Target, SiaC family regulatory phosphoprotein domain-containing protein: MEDLHIEPTKNTPLIEFFASGKLVMAGSAHAENSKEFFDPIIEWIVELEADEVDFDLIIEYINTSSAKKLLELLHKLGSNEKINKLRVKWFYEEWDEDGLETGQALGYSLPKIKFEFVKYEKKK

Starting minibinder: SEERKERADAAFEILTKFFDKFFERQLKEIREMKDPEERERLEEELEREQEELYEFIRELKEEQQ

Predicted structure:
């Protein structure tokens, strides 16, 4: 399988998913058609064959429909039986209580995934 | 087993309450719009999205039990 790369836009995050299991999603997720953006990415996740997966999530803003798709994506990732070690790092800004709450809510619903919450300070 | 069930219920309740905040915020913005036809259309869309999300959350909860 090939690596998945999608350039960020104002409304969609950067996707940098390597077949080796190094995954990054960064930016804002509020596309008008979240299903169209996320479904191909979810299909990629279902087919991923990596022993260890490290997934960094740096979400600056997320709307309802994208949050639903992210939950579905993470659920599929946690249900992928080809992965033996799965860790998700949820990055949040120190003063962004909504960002932290989002990661906590998603993580509580997905007990098969080890969520780590990483506080960062705004750069610039 | 009873403890696991209670913990799973609590976790999905937290998830549901989190999305309730999103829906309430969006509904408030829609209800402040001036155009009644657009307001009604957007309220109906939001209700469908909410129903689909809660159905998905329910399916996740059942799958993990």
């Amino acid at each position: 399988m090939e690596d998945l790369h999608i350039e960020p836009t104002k409304n969609t995050p950067l996707i940098e998913f390597f077949a080796s299991g190094k995954l990054v999603m960064a930016g804002s997720a509020h596309a008008e058609n979240s299903k169209e953006f996320f479904d191909p990415i979810i299909e990629w996740i279902v087919e991923l064959e990596a022993d260890e997966v490290d997934f960094d999530l740096i979400i600056e803003y997320i709307n309802t429909s994208s949050a639903k798709k992210l939950l579905e994506l993470l659920h599929k990732l946690g249900s992928n039986e080809k992965i033996n070690k799965l860790r998700v790092k949820w990055f949040y800004e120190e003063w962004d209580e909504d960002g932290l709450e989002t990661g906590q809510a998603l993580g509580y619903s997905l007990p098969k995934i080890k969520f780590e919450f990483v506080k960062y300070e705004k750069k610039k | 087993s009873e403890e696991r069930k209670e913990r799973a219920d609590a976790a999905f309740e937290i998830l549901t309450k989190f999305f309730d905040k999103f829906f309430e915020r969006q509904l408030k913005e829609i209800r402040e719009m001036k155009d009644p036809e657009e307001r009604e259309r957007l309220e109906e869309e939001l209700e469908r999205e909410q129903e689909e999300l809660y159905e998905f959350i329910r399916e996740l909860k059942e799958e993990q039990q």

All structures and binding outcomes here are computed predictions, and none has been measured.

## Candidate 1

In the F12Y and K21Y variant, the predicted interaction with the target is essentially preserved. Both changes lie in the binder's first helix, where neither residue at position 12 makes steady contact. Tyr21 gives up lysine's salt bridge to target Glu101 and only grazes Asp98. New polar contacts elsewhere may compensate. The starting design stays.

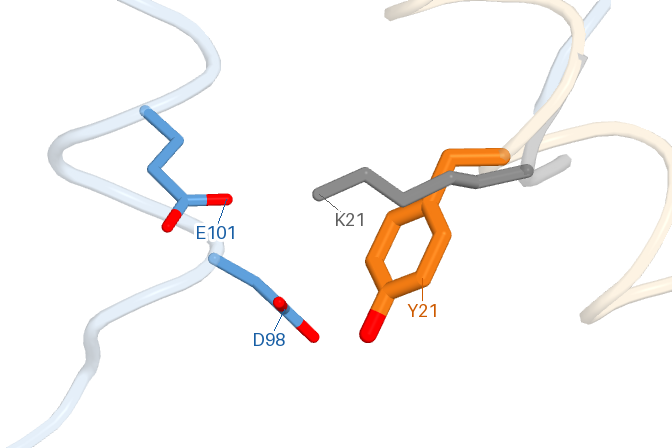
K21Y beside target Asp98 and Glu101, with the old side chain gray, the new one orange and target residues blue. Each close-up shows one of several predicted models, with close polar atoms joined by dashes; the text follows the consensus of the predictions, so the two can differ.

## Candidate 2

Under A11I and F18L, predicted affinity goes up sharply. In the first helix, Ile11 keeps alanine's contact with target Tyr108 and also reaches Ser109, while Leu18 rests against target Thr102 and Ala105 as phenylalanine did. More bulk at one site and less at the other may seat the helix better, though their effects cannot be separated. This becomes the best design so far.

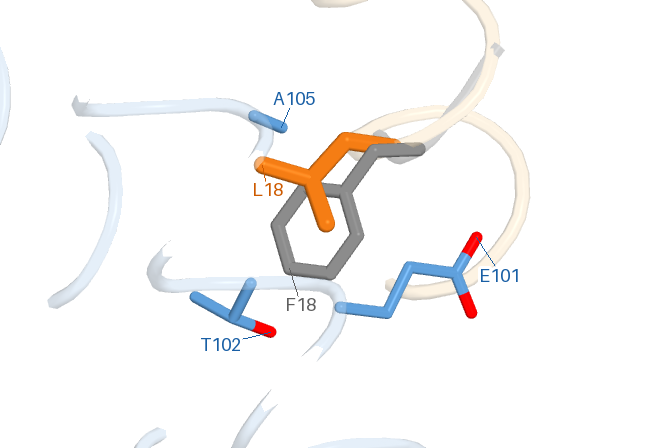
F18L beside target Glu101, Thr102 and Ala105.

## Candidate 3

With K21A and E63Q, the variant is predicted to bind more weakly than the best design so far. Binder Lys21 now pairs with both Asp98 and Glu101 on the target, and alanine loses both. In the second helix, Gln63 retains glutamate's hydrogen bond to target His75, without the charge. Either lost charge could matter, and neither change is kept.

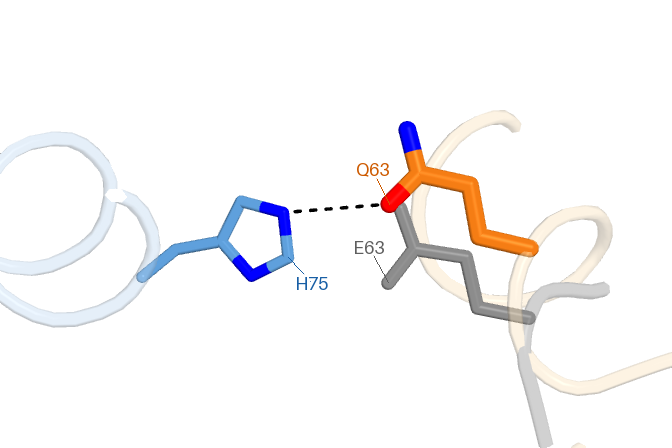
E63Q beside target His75.

## Candidate 4

K21R with E63T weakens predicted binding. Binder Arg21 preserves the salt bridges to target Asp98 and Glu101, but the shorter Thr63 hardly reaches target His75. The lost hydrogen bond is a plausible cause, although arginine may also fit less well. Both changes are dropped.

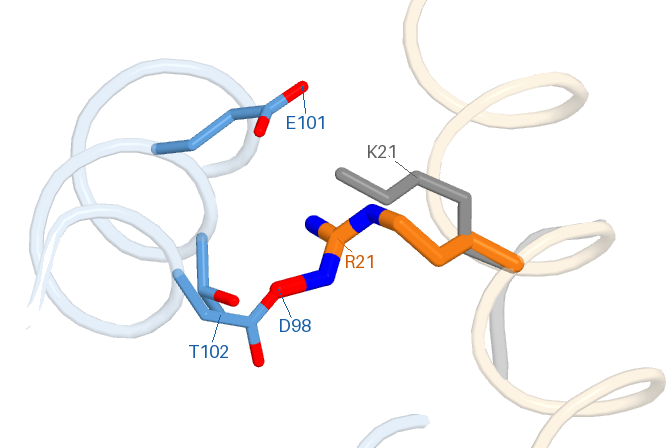
K21R beside target Asp98, Glu101 and Thr102.

## Candidate 5

The binder is changed by I11L and F19Y, and predicted binding is impaired. Leu11 holds target Ser109 but loses Tyr108. Tyr19, in the first helix, keeps phenylalanine's packing against target Ala67, Lys68 and Leu71 and adds a hydrogen bond to the Ala67 backbone. That bond may not repay the lost packing or the cost of burying a hydroxyl. Ile11 and Phe19 stay.

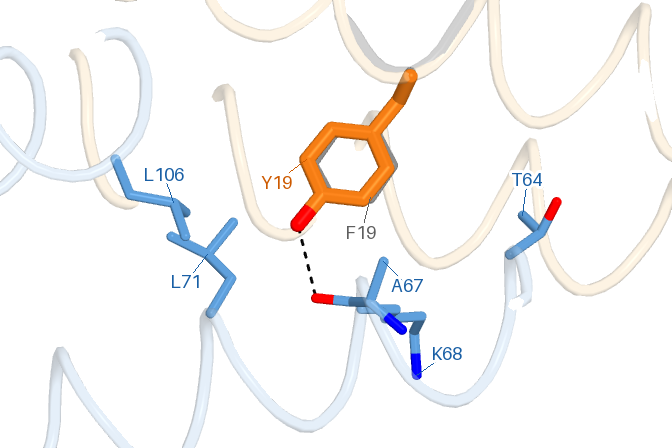
F19Y beside target Thr64, Ala67, Lys68, Leu71 and Leu106.

## Candidate 6

In the L53Q and F56V variant, the predicted interaction is greatly weakened. Binder Phe56, in the second helix, spans target Leu71, Glu72 and His75, whereas valine reaches only Lys68. Gln53 also loses most of leucine's contact with that lysine. The second helix probably covers too little of the target, and the candidate is set aside.

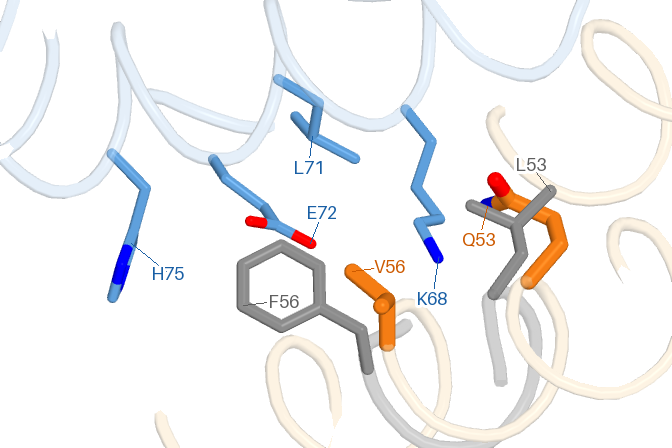
F56V and L53Q beside target Lys68, Leu71, Glu72 and His75.

## Candidate 7

Under E52D and L53T, predicted affinity goes up. Binder Asp52 scarcely meets target Lys68, giving up glutamate's salt bridge, while Thr53 lies against that lysine as leucine did. The contacts do not explain the gain, but they suggest this bridge is dispensable. Both changes enter the best design so far.

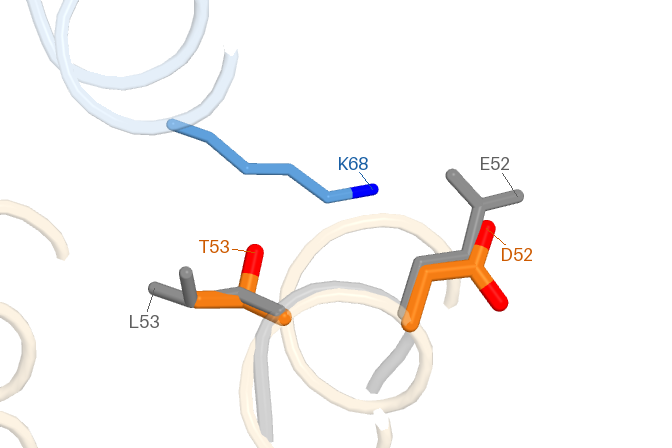
L53T and E52D beside target Lys68.

## Candidate 8

With F22M and F56L, the variant is expected to bind more weakly. In the binder's first helix, Met22 keeps target Thr64 and Ala67 but loses the loop residues Ile62 and Asn63, along with a backbone hydrogen bond to Thr64. Leu56 holds target Leu71 and Glu72 but not His75. Either reduction could contribute, and neither change is adopted.

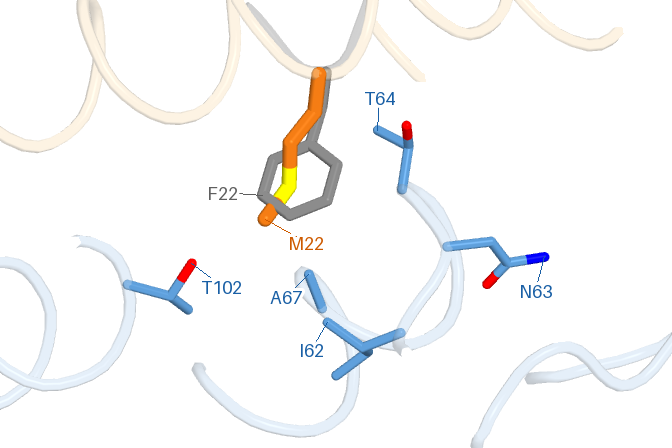
F22M beside target Ile62, Asn63, Thr64, Ala67 and Thr102.

## Candidate 9

K17R with D52S leaves predicted binding about the same. Binder position 17, in the first helix, has no lasting target contact with either side chain. Ser52 gains a hydrogen bond to target Lys68 without evident benefit, again suggesting that a polar link here matters little. The best design so far stands.

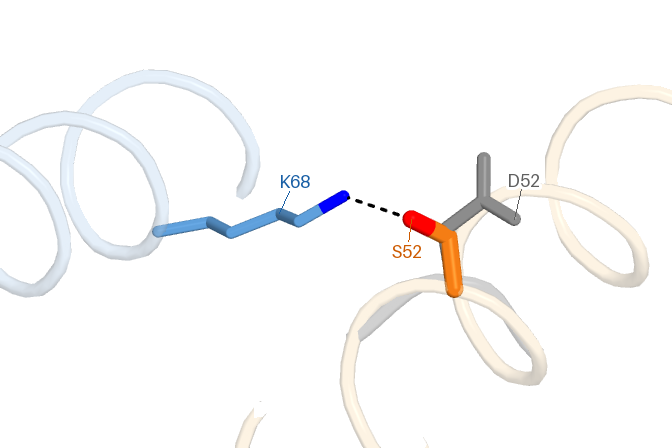
D52S beside target Lys68.

## Candidate 10

The changes R7M and L18S bring a large predicted impairment. Binder Arg7, early in the first helix, lies against target Tyr108 and hydrogen-bonds to its backbone, and methionine does neither. Small, polar Ser18 only brushes target Thr102 and Ala105, probably leaving a gap where leucine sat. Both changes are discarded.

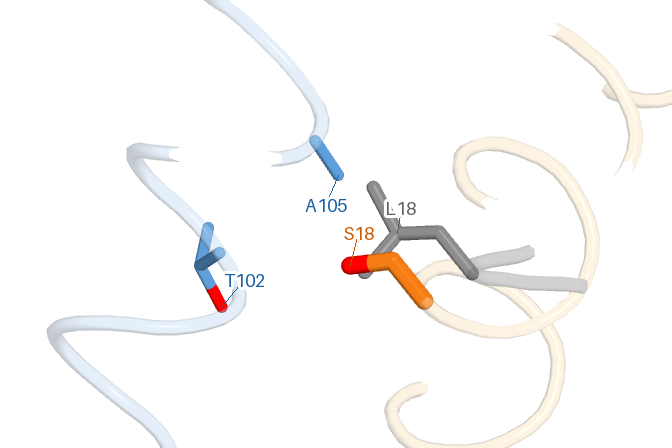
L18S beside target Thr102 and Ala105.

## Candidate 11

In the R7M, I11E and K21R variant, the predicted interaction is much weakened. Binder Met7 again loses target Tyr108. Glu11 keeps Tyr108 but loses Ser109, and puts a charge where a hydrocarbon side chain packed. Arg21 pairs with target Glu101 but no longer Asp98. Any of these could contribute, and none is kept.

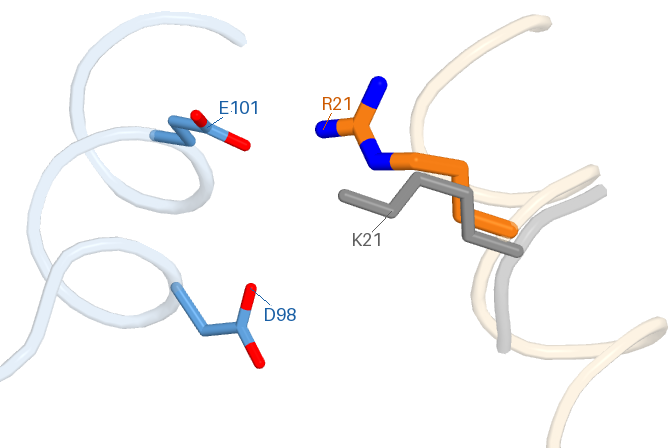
K21R beside target Asp98 and Glu101.

## Candidate 12

Under L18P and F19L, predicted affinity drops steeply, and the binder cannot be placed reliably, so its new contacts are unknown. Previously, Leu18 met target Thr102 and Ala105, and Phe19 met Ala67 and Lys68. Proline lacks the backbone amide hydrogen a helix needs and may distort this stretch. Both changes are dropped.

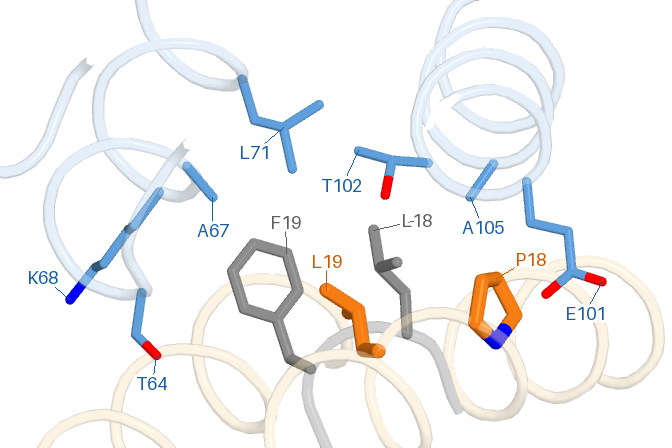
F19L and L18P with target residues including Ala67, Lys68, Thr102 and Ala105.

## Candidate 13

With L15N and F19L, the variant is predicted to bind far more weakly. In the binder's first helix, Asn15 trades leucine's packing against target Leu71 and Ser109 for a hydrogen bond to Ser109. Leu19 only skims the target's Ala67 and Lys68, where phenylalanine packed. The hydrogen bond seems a poor substitute for this nonpolar surface, so Leu15 and Phe19 stay.

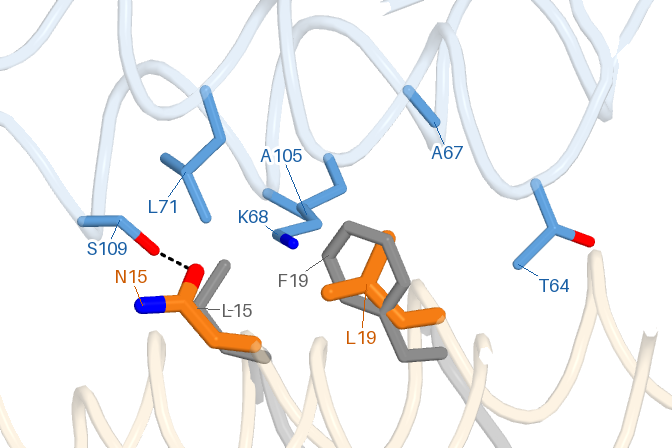
F19L and L15N beside target Ala67, Lys68, Leu71 and Ser109.

## Candidate 14

Together, I11L, L15V and K17H greatly weaken predicted binding. Binder Leu11 loses target Ser109 and most contact with Tyr108, which also parts from binder Arg7 and Ala10. Val15 keeps target Ser109 but meets Ala105 instead of Leu71, and His17 stays clear of the target. Looser packing at this end of the helix is a likely cause. None is carried forward.

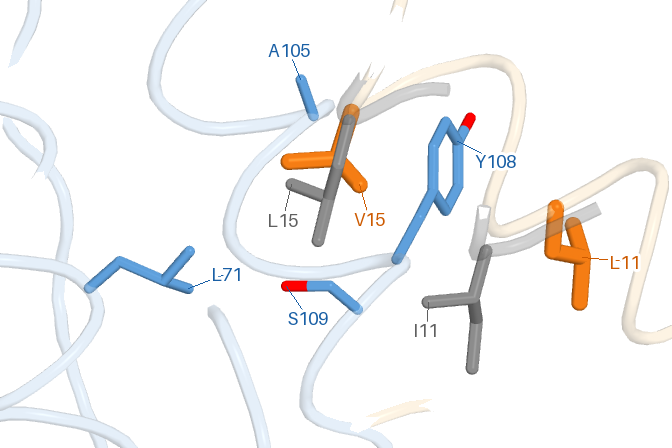
L15V and I11L beside target Leu71, Ala105, Tyr108 and Ser109.

## Candidate 15

The binder is changed by I11V, F19H and E49R, and predicted binding suffers badly, with no trustworthy placement on the target. Valine shortens the side chain that met target Tyr108 and Ser109, and histidine is more polar than the ring against target Ala67 and Lys68. In the second helix, arginine reverses the charge of a glutamate that hydrogen-bonded to the target's Ser65 backbone. The cause remains uncertain, and all three are dropped.

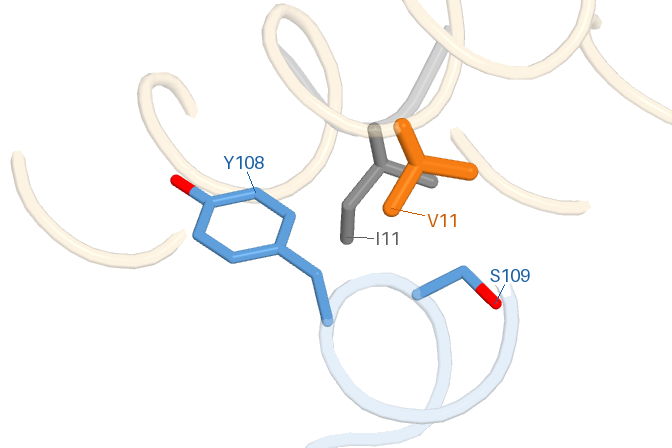
I11V beside target Tyr108 and Ser109, with the variant laid onto the earlier design's pose.

## Candidate 16

In the I14V, F22L and E49Q variant, the predicted interaction is strengthened. Binder Val14, in the first helix, keeps isoleucine's contacts with target Ala105 and Tyr108. Leu22 retains target Thr64, backbone hydrogen bond included, but gives up Ile62, Asn63 and Ala67. Gln49 touches target Ser65 without the hydrogen bond. Meanwhile, binder Leu18 gains target Leu106 and Phe19 gains Leu71, so the smaller side chains may let the helix settle closer. This becomes the best design so far.

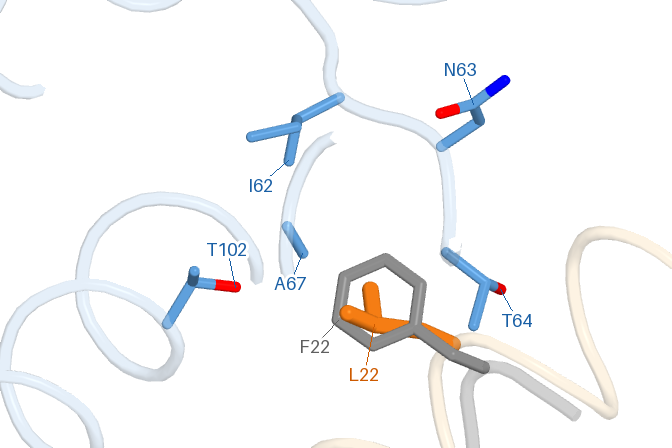
F22L beside target Ile62, Asn63, Thr64, Ala67 and Thr102.

## Candidate 17

Under L18K and L22M, predicted affinity goes down. Binder Lys18 forms salt bridges to target Asp98 and Glu101 and a hydrogen bond to Thr102, but loses Leu106. Met22 adds target Ile62 and Ala67, while binder Ala10 and Val14 lose Tyr108. The new contacts may not offset the lost packing and the cost of partly burying a charge. Neither change is kept.

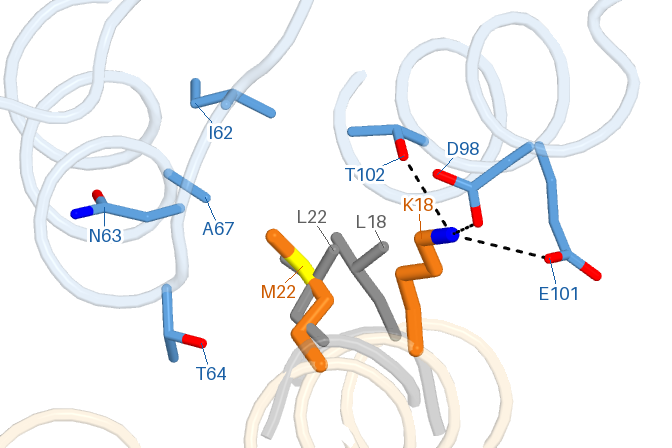
L18K and L22M beside target Ile62, Thr64, Ala67, Asp98, Glu101 and Thr102.

## The resulting design

Candidate 16 is the best overall, carrying A11I, I14V, F18L, F22L, E49Q, E52D and L53T. Its modelled interface is confident, and it is predicted to bind far better than the start.

Final sequence: SEERKERADAIFEVLTKLFDKLFERQLKEIREMKDPEERERLEEELERQQEDTYEFIRELKEEQQ

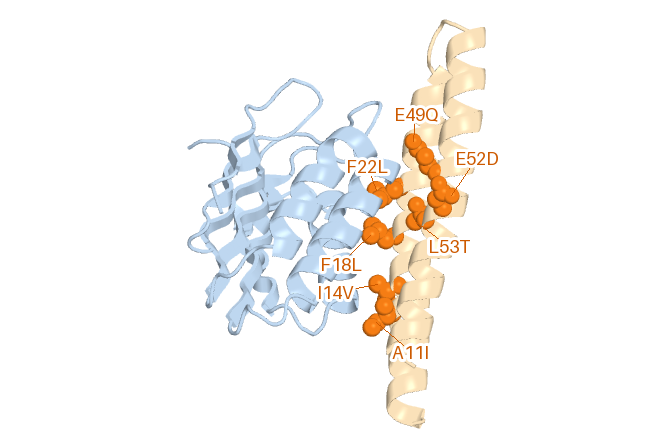
The final complex, with the target pale blue, the binder pale orange and side chains that differ from the start as orange spheres.

## What this target wants

The predictions favor a well-fitted nonpolar face on the binder's first helix: Ile11 and Val14 at target Tyr108, Leu15 at Leu71 and Ser109, Leu18 at Thr102, Ala105 and Leu106, Phe19 at Ala67, Lys68 and Leu71, and Leu22 at Thr64. On the second helix, they favor aromatic Phe56 and aliphatic Leu60 over target Leu71, with compact Thr53 against Lys68.

Around this core, the favored design pairs binder Lys21 with target Asp98 and Glu101, and Glu63 with His75. Binder Arg25, Gln26 and Glu29 add hydrogen bonds to target Ile62, Thr64 and Tyr61, though these positions are untested. Positions 12, 17 and 52 appear tolerant.

The predictions argue against polar or charged replacements at binder positions 11, 15, 18 and 19, proline within the helix, smaller side chains at 19 or 56, and methionine at 7 or 22. Since changes always come in groups, each preference is an inference, but extra hydrogen bonds and salt bridges repeatedly fail to make up for lost packing.